The target is L-threonylcarbamoyladenylate synthase from Actinomycetota.

Target sequence: MATIDLNSGSLSEHLAKATAALKDGYVIVAPLENSYALVADAFFHDAVRALHVLRGDELGISAQVMIGSSAAVDGIAREISEPVRKLINSFWPGQLSINLKPQRGLNWDLGDGQQLDSFSVRVPSADFILQLAKMHGPLAVASAAPAGNSPITDPFDLTFTELEVAAIFSVGSITQGPATTVVSGDSEPARIVRVGAISAEQITAIAPDISAP

Starting minibinder sequence: MRYYYSREEVYEYARSYVLYVLKRLLKAIKKEAGSGSSNAERYLKSFEKVFNRLVSFVSRNYEVRRR

A model of the two together, with the target as the first chain:
């Protein structure tokens, strides 16, 4: 297993390695905006399970989903309200996570056994994972830190072995920053669940009908 | 609010992870087979870490479900 330096070499070669690993049902490590994450193909049931075991998650914890474009959201989510669509149009790609109802007939299990009628999704702004999601399709994502621990920003703290992950993609140390803002779009009225990188004022300026937390 | 999961569901997750690790091990062995190099200590250390994660996962989730 190799640690791959995204600051050198060809982006297209890095993406080819990442998507090949995902297609084979393996977990990789990749940088997000503010921390390192475990990444699997959202539709590869055993890879998503491995992601949760690697984190030490309790059963029932759901991974987030990342997609490569706002247009892809209708393939995986249903009943998206107009206020939520305004947020999607304004803040994706970016640090806005939205809880949505999964589309009918999806053949995935993000960790909840499909018992929840809800999942969290965004189009990320971190370049590598954005391009990977565009190329590969929907990604299941969770912090690379053990469950309950602070996010990992220093790649030397990524201690995964080659039996655990297929590759570690590194940009070096990541500057600490705010968590994503979370909006609940899986029930009406939509509401702000957590204020993070995007302020409540920015949300309400775009979609005044969305309730503050 | 926690959902309690059956003992079979916990073991299903554990079985799935063992299979995942075995596939990773096979890929690593095949990659090394053409080089003639010995990496036995590295594989043992990696396997020990995987085993400890599996034991921790089963213990954590089995205790949650013991009711």
């Amino acid at each position: 297993m190799a640690t791959i330096d995204l600051n050198s070499g060809s982006l297209s070669e890095h993406l080819a390695k990442a998507t090949a690993a995902l297609k084979d049902g393996y977990v990789i490590v990749a940088p997000l905006e503010n921390s390192y994450a475990l990444v699997a193909d959202a539709f590869f049931h055993d890879a998503v399970r491995a992601l949760h075991v690697l984190r030490g998650d309790e059963l029932g914890i759901s991974a987030q989903v990342m997609i490569g474009s706002s247009a892809a959201v209708d393939g995986i989510a249903r009943e998206i309200s107009e206020p939520v669509r305004k947020l999607i149009n304004s803040f994706w790609p970016g640090q806005l996570s939205i809880n949505l109802k999964p589309q009918r007939g999806l053949n995935w299990d993000l960790g909840d056994g499909q018992q929840l009628d809800s999942f969290s999704v965004r189009v990320p702004s971190a370049d590598f994972i954005l391009q990977l999601a565009k190329m590969h399709g929907p990604l299941a994502v969770a912090s690379a830190a053990p469950a309950g621990n602070s996010p990992i920003t220093d790649p030397f703290d990524l201690t995964f072995t080659e039996l655990e992950v297929a590759a570690i993609f590194s940009v070096g140390s990541i500057t600490q920053g705010p968590a994503t803002t979370v909006v609940s779009g899986d029930s009406e009225p939509a509401r702000i669940v957590r204020v993070g990188a995007i302020s409540a004022e920015q949300i309400t300026a775009i979609a005044p009908d969305i309730s503050a937390p | 609010m926690r959902y309690y999961y059956s003992r079979e569901e916990v073991y299903e997750y554990a079985r799935s992870y063992v299979l995942y690790v075995l596939k990773r091990l096979l890929k690593a062995i095949k990659k090394e087979a053409g080089s003639g190099s010995s990496n036995a200590e590295r594989y043992l250390k990696s396997f020990e870490k995987v085993f400890n994660r599996l034991v921790s996962f089963v213990s954590r989730n089995y205790e949650v479900r013991r009711r």

All structures and binding effects described here were computed, and none was measured.

## Round 1

The first mutations were Tyr5→Val and Arg53→Tyr. Binder Tyr5 had rested on target Leu59 and Gly60, while Arg53 had hydrogen-bonded to the target's Leu54 backbone and formed a salt bridge with its Glu164. Predicted binding was essentially unchanged, and the starting design was kept. Val5 still touched Leu59, but Tyr53 found no steady partner. The contacts do not explain why losing the salt bridge cost so little.

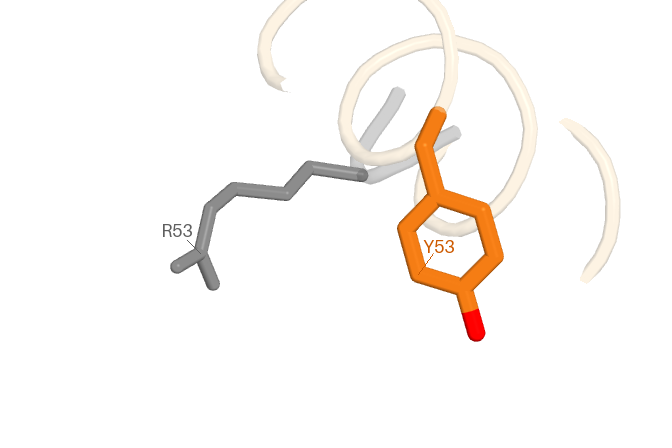
Arg53→Tyr, with the old binder laid onto the new pose and no target residue near enough to draw; close-ups show old side chains in gray, new ones in orange and target residues in blue. The close-ups each come from a single predicted structure, whose polar contacts are dashed; the description keeps to bonds found in a majority of the models.

## Round 2

Tyr20→Leu was paired with Ser46→Asn. The binder's tyrosine had lain against target Tyr26, Val27 and Ala50, hydrogen-bonding to the Val27 and Glu164 backbones; the serine had touched target Thr161 and Leu163. This design was predicted to bind better, and both mutations were carried forward. Leu20 sat against Tyr26, Ala50 and Glu164 without the hydrogen bonds, and Asn46 kept the serine's partners. A compact nonpolar side chain may fit position 20 better, though either mutation could be responsible.

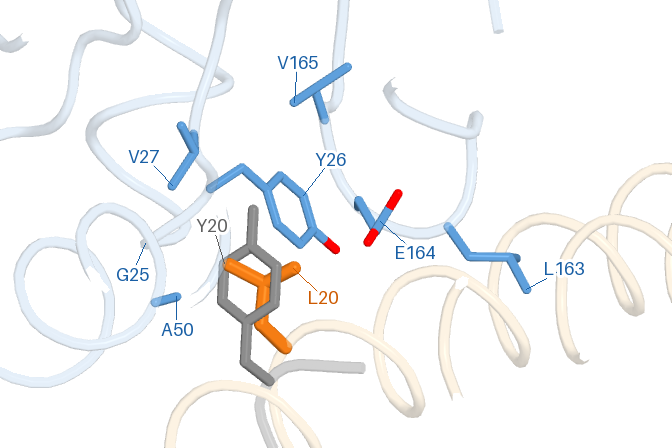
Tyr20→Leu with target Tyr26, Val27, Ala50 and Glu164.

## Round 3

Leu20→Glu and Arg42→Met replaced the binder leucine beside target Tyr26 and an arginine that had paired with target Glu162. Predicted binding was greatly reduced, and both were discarded. The binder could not be placed reliably on the target. Plausibly, a carboxylate was costly in a largely nonpolar spot near target Glu164, but the salt bridge had been removed too.

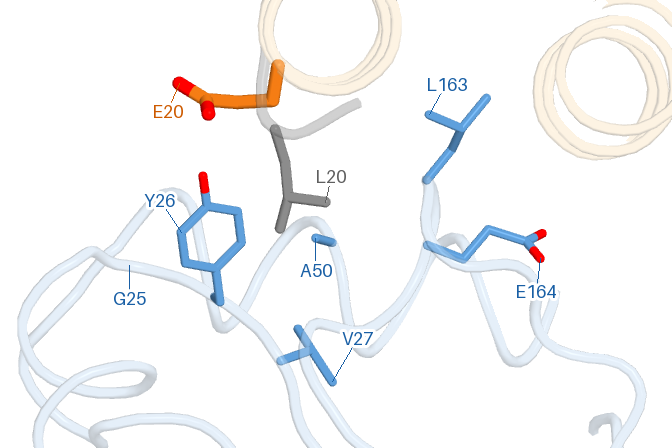
Leu20→Glu with target Tyr26, Ala50 and Glu164.

## Round 4

Next came Leu20→Met and Val21→Met, in the binder's first helix. Leu20 had contacted target Tyr26, Ala50 and Glu164, and Val21 had touched target Leu163. The variant was predicted to bind worse and was dropped. Both methionines retained the old partners, so the contacts offer no explanation. Methionine's flexibility, which makes it costlier to hold still, may have contributed.

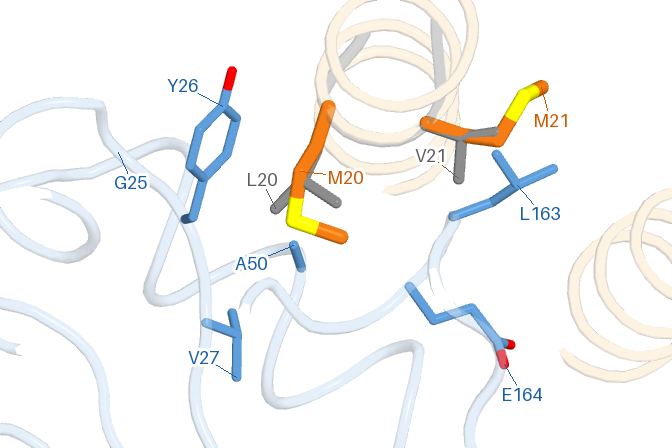
Leu20→Met and Val21→Met with target Tyr26, Ala50, Leu163 and Glu164.

## Round 5

Glu9→Phe changed a binder residue that only grazed target Leu59, and Leu25→Asp changed one that leaned on target Leu163. Predicted binding fell sharply, so neither was retained. No dependable bound arrangement emerged. Aspartate is the likelier cause, since it put a charge where nonpolar side chains had met, but it was not tested alone.

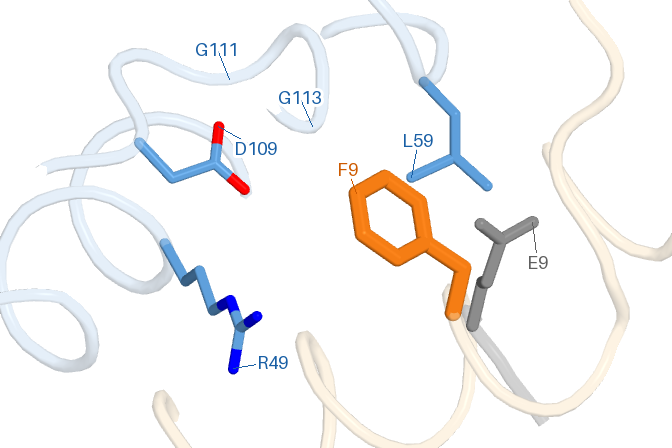
Glu9→Phe with target Arg49, Leu59 and Asp109.

## Round 6

This round combined Arg24→Tyr, Arg42→His and Asn46→Gly. Binder Arg24 had lain across target Tyr26, Leu163 and Ala166 and hydrogen-bonded to the Glu162 backbone. Arg42 had formed its salt bridge with Glu162, and Asn46 had touched Thr161 and Leu163.

Predicted binding was reduced, and the set was rejected. Tyr24 reached further, adding target Glu164 and Val165, and His42 hydrogen-bonded to Glu162. Gly46, however, hardly reached the target, and glycine also tends to destabilize helices. Such losses may have outweighed the broader contact.

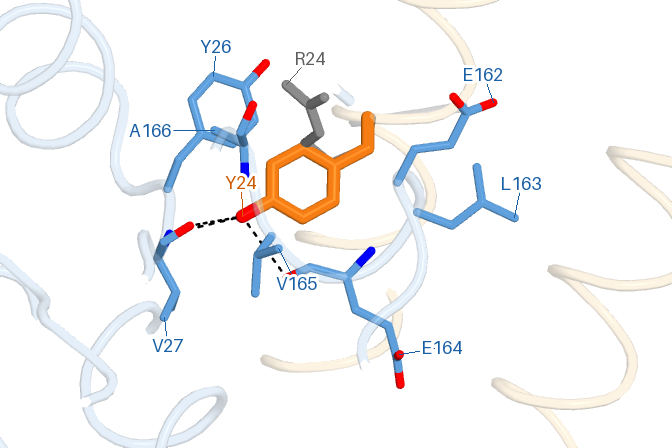
Arg24→Tyr with target Tyr26, Val27 and the stretch from Glu162 to Ala166.

## Round 7

Arg24→Tyr returned, this time with Tyr17→Val. Binder Tyr17 had covered target Val53 and Leu54 and hydrogen-bonded to Glu164, while Arg24 lay across target Tyr26, Leu163 and Ala166. The design was predicted to bind far worse and was set aside. Its position on the target was uncertain. Because Tyr24 had allowed a defined complex in round 6, suspicion falls on Val17, which is probably too short to cover the same surface.

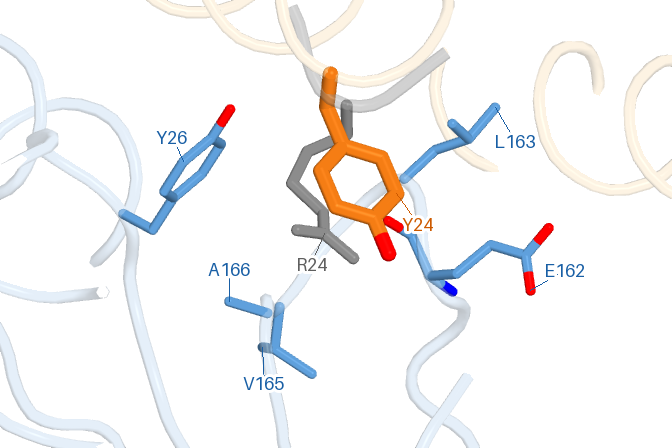
Arg24→Tyr with target Tyr26, Leu163 and Ala166.

## Round 8

Leu20→Met and Arg42→His were tried together, altering the binder's contact around target Tyr26 and its salt bridge to target Glu162. Predicted binding stayed about level, and the round 2 design remained the best so far. Met20 kept leucine's partners, His42 hydrogen-bonded to Glu162, and binder Tyr17 gained contact with target Ala50. Both mutations seemed tolerable, which points toward Met21 in round 4 and toward Tyr24 or Gly46 in round 6.

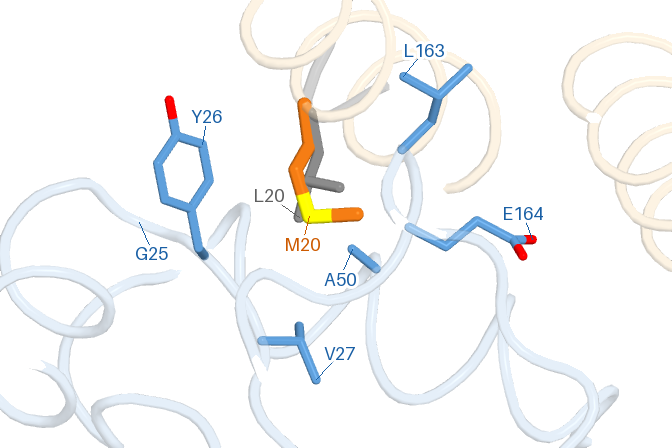
Leu20→Met with target Tyr26, Ala50 and Glu164.

## Round 9

The mutations were Glu12→Arg and Arg24→Leu. Binder Glu12 had formed a salt bridge with target Arg49; Arg24 had touched target Tyr26, Leu163 and Ala166 and bonded to the Glu162 backbone. Predicted binding improved, making this the best design so far. Leu24 gave up the hydrogen bond but nestled against Tyr26 and the whole stretch from Leu163 to Ala166. Arg12 lay against Arg49 despite their like charges. Leucine's fit to a largely nonpolar patch is the more natural explanation, though its effect was not isolated.

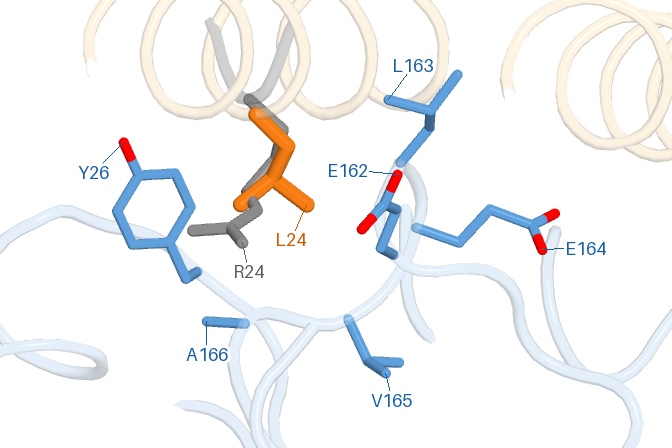
Arg24→Leu with target Tyr26 and residues Glu162 to Ala166.

## Round 10

Leu24→Met altered that same patch, and Arg53→Tyr replaced the binder arginine that bonded to the target's Leu54 and Thr159 backbones and paired with its Glu164. The result was predicted to bind worse and was not kept. Met24 lost target Glu164 and Val165, while Tyr53 bonded to the target's Val53 and Gly56 backbones instead. Binder Tyr17 and Leu20 also lost packing against Glu164. Since Arg53→Tyr had seemed harmless in round 1, methionine's poorer fit may have mattered more, although the surrounding sequence now differed.

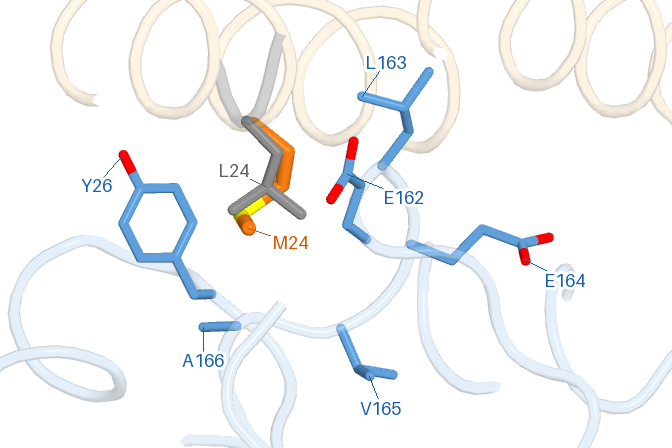
Leu24→Met with target Tyr26 and residues Glu162 to Ala166.

## Round 11

Leu25→Met came with Asn61→Gln. Binder Leu25 had touched target Leu163, and Asn61 had hydrogen-bonded to the target's Leu59 backbone. There was no appreciable change in predicted binding, and neither was adopted. Met25 preserved the nonpolar contact, while Gln61 kept the hydrogen bond and also reached target Asp57 and Glu58. Both probably did much the same job as their predecessors.

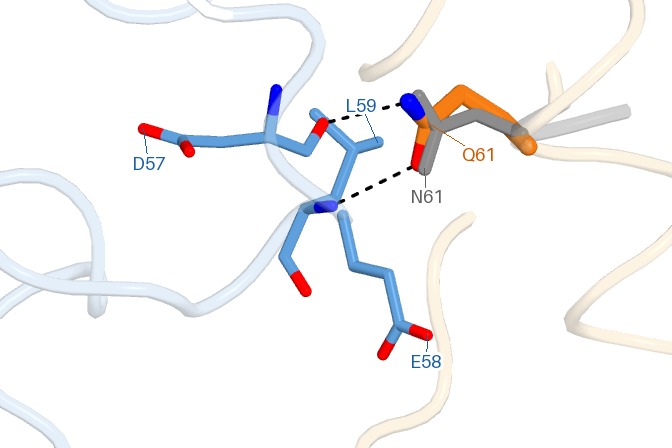
Asn61→Gln with target Asp57, Glu58 and Leu59.

## Round 12

Ser16→Ala, Ala28→His and Phe47→Leu were made together. Binder Ser16 had hydrogen-bonded to target Asp46 and Arg49, Ala28 had no lasting partner, and Phe47 had rested on target Leu163.

The design was predicted to bind better, and all were carried forward. Ala16 stayed against Asp46 and Arg49, His28 reached the target's Glu162 backbone with a hydrogen bond, and Leu47 remained on Leu163. Binder Arg15 also gained a salt bridge to target Asp46, though Leu20 lost target Ala50. The new polar contacts and alanine's preference for helices could each have helped.

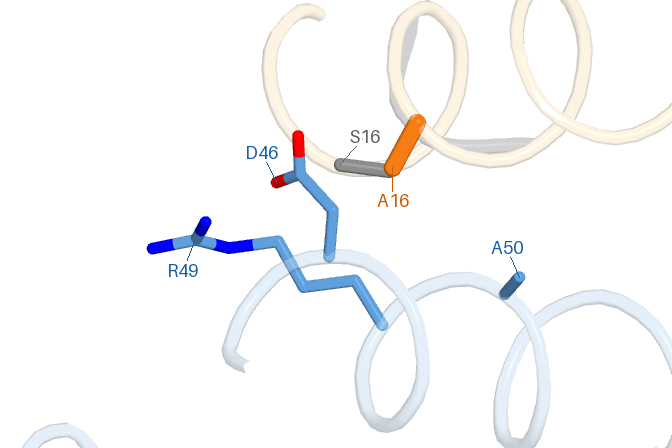
Ser16→Ala with target Asp46, Arg49 and Ala50.

## Round 13

Asn46→Asp and Arg60→Lys both lay in the binder's second helix. Asn46 had touched target Thr161 and Leu163 and by now hydrogen-bonded to Glu162; Arg60 had bonded to the target's Gly56 backbone. Predicted binding improved, and the pair joined the best design so far. Lys60 kept its hydrogen bond and lay against target Glu58, a suitable neighbor for a positive charge. Binder Asp46 still touched Thr161 and Leu163 but brought a like charge near Glu162, so the contacts do not clearly explain the gain.

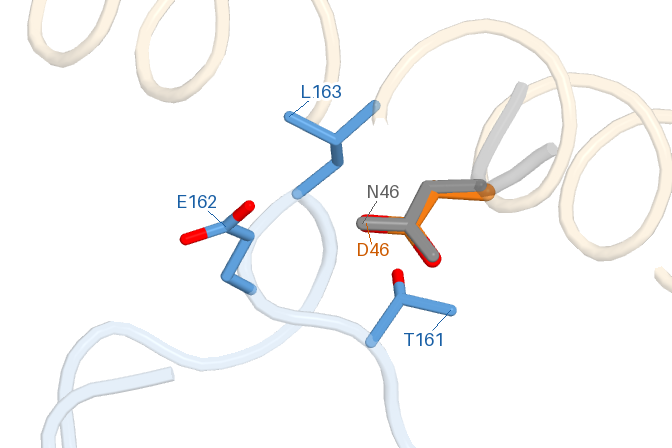
Asn46→Asp with target Thr161, Glu162 and Leu163.

## Round 14

Tyr17→Phe and Tyr43→Leu replaced two binder tyrosines. Tyr17 had covered target Val53 and Leu54 and hydrogen-bonded to Glu164, and Tyr43 had touched target Leu163. This variant was predicted to bind worse and was abandoned. Phe17 preserved the ring's contacts but lacked the hydroxyl for the hydrogen bond, and Leu43 scarcely reached Leu163. Either loss could account for the result.

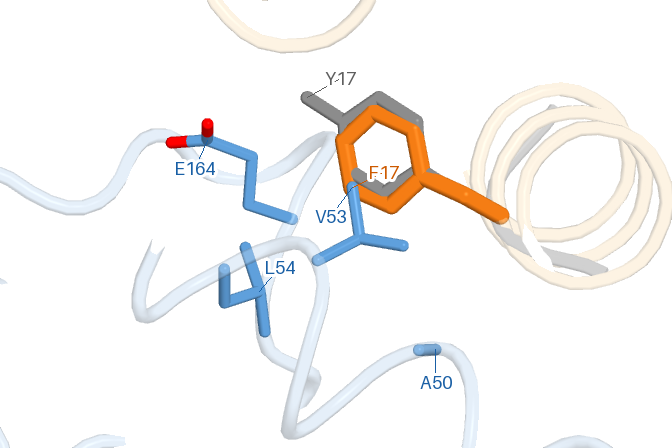
Tyr17→Phe with target Ala50, Val53, Leu54 and Glu164.

## Round 15

Leu20→Glu and Leu24→Glu changed the binder leucines that shared target Tyr26 and Glu164, with Leu24 also covering Leu163, Val165 and Ala166. Predicted binding was much reduced, and both were rejected. Glu20 retained only Tyr26, Glu24 only Tyr26 and Leu163, and binder His28 lost its hydrogen bond. Echoing round 3, carboxylates probably suited neither the nonpolar surface nor the nearby target Glu162 and Glu164.

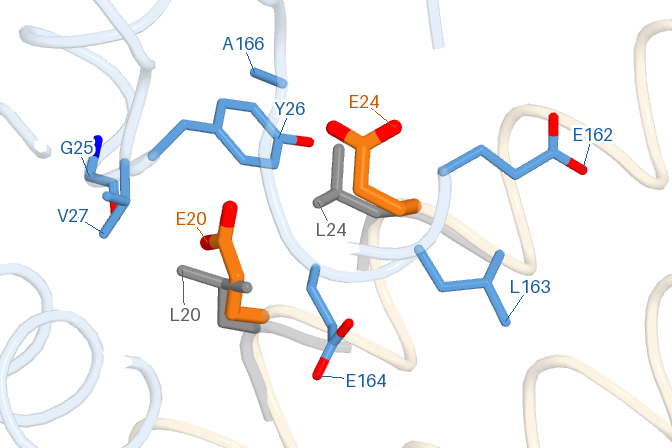
Leu20→Glu and Leu24→Glu with target Tyr26, Glu162, Leu163, Glu164 and Ala166.

## Round 16

Tyr17→Pro, Leu20→His and Leu24→Tyr changed successive turns of the binder's first helix, which had faced target Val53, Leu54, Tyr26 and Leu163 to Ala166. The design was predicted to bind far worse and went no further. No trustworthy complex was obtained. Proline lacks the backbone NH needed within a helix and may have distorted it, while the new rings may have fitted less well than the leucines.

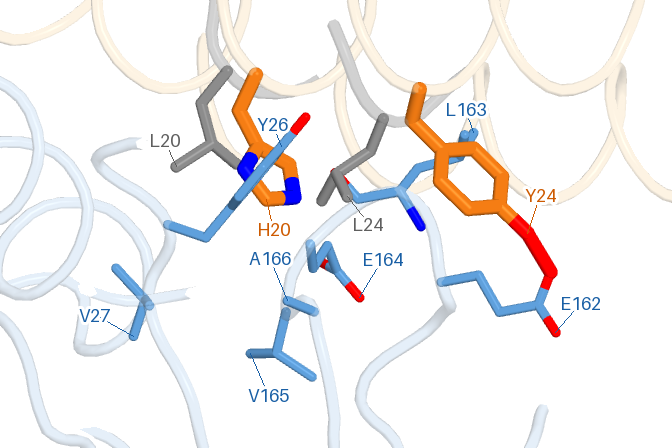
Leu20→His and Leu24→Tyr with target Tyr26, Val27 and residues Glu162 to Ala166.

## Round 17

Tyr13→His was paired with Asn52→Lys. Binder Tyr13 had touched target Arg49, His52, Val53 and Leu59 and bonded to the Gly111 backbone; Asn52 had no stable target contact. Predicted binding improved, and both were kept. His13 touched only Arg49 and Leu59, and Lys52 remained free. However, binder Glu9 gained a salt bridge with target Arg49, and binder Tyr3 settled on target Gly60. The smaller ring may have made room for these contacts, or lysine may have steadied its helix.

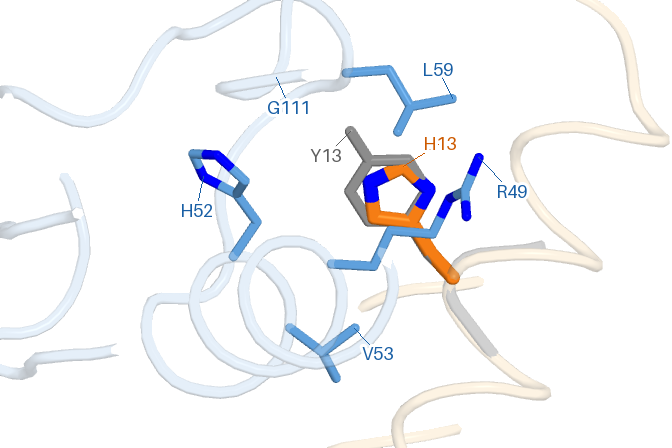
Tyr13→His with target Arg49, His52, Val53, Leu59 and Gly111.

## Round 18

Lys27→Glu changed a binder residue that just brushed target Tyr26, and Leu47→Ala shortened one resting on target Leu163. Predicted binding was about the same, so neither was taken up. Glu27 hydrogen-bonded to Tyr26 but approached the like-charged target Asp24, while Ala47 nearly lost Leu163. Gains and losses may have canceled.

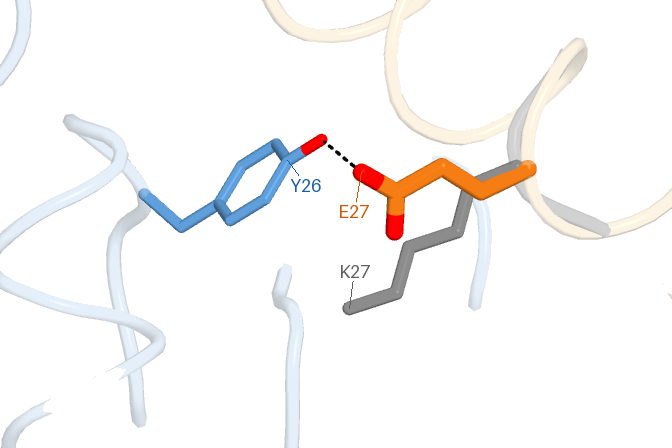
Lys27→Glu with target Tyr26.

## What the predictions favor

The best design overall came from round 17 and accumulated the mutations of rounds 2, 9, 12, 13 and 17. It was predicted to bind far better than the starting design, with a confidently modelled interface.

Final sequence: MRYYYSREEVYRHARAYVLLVLKLLLKHIKKEAGSGSSNAERYLKDLEKVFKRLVSFVSKNYEVRRR

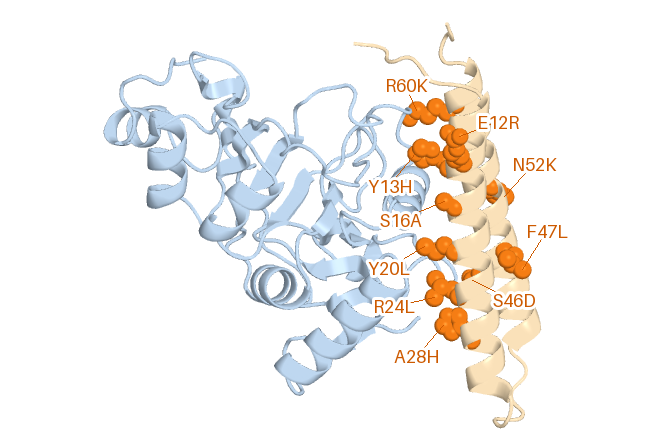
The final complex, with the target in pale blue, the binder in pale orange and side chains that differ from the start as orange spheres.

Because mutations were always made in groups, preferences at single positions are inferences. The predictions favor leucines at binder positions 20 and 24, against target Tyr26 and the Leu163 to Ala166 loop; methionine seemed acceptable at 20 but less so at 24. They also favor tyrosine at 17, whose ring covers target Val53 and Leu54 while its hydroxyl bonds to Glu164. Target Leu163 appears to want nonpolar or aromatic neighbors, supplied by binder Val21, Leu25, Tyr43 and Leu47.

Around this core, the favored design places small Ala16 and compact His13 beside target Arg49, and binder Tyr5, Val10 and Phe57 on target Leu59. Binder His28, Lys60 and Asn61 hydrogen-bond to the target's backbone. The salt bridges from binder Arg42 and Arg53 to target Glu162 and Glu164 persisted, but each could be replaced in some setting with little predicted cost.

The predictions argue most strongly against acidic side chains at binder positions 20, 24 and 25, and against valine or proline at 17. Tyrosine at 24, methionine at 21 and glycine at 46 appeared only in designs predicted to bind worse. Like charges at positions 12 and 46 were tolerated, and extra contacts did not reliably help, so a well-fitted nonpolar core appears to be the first priority.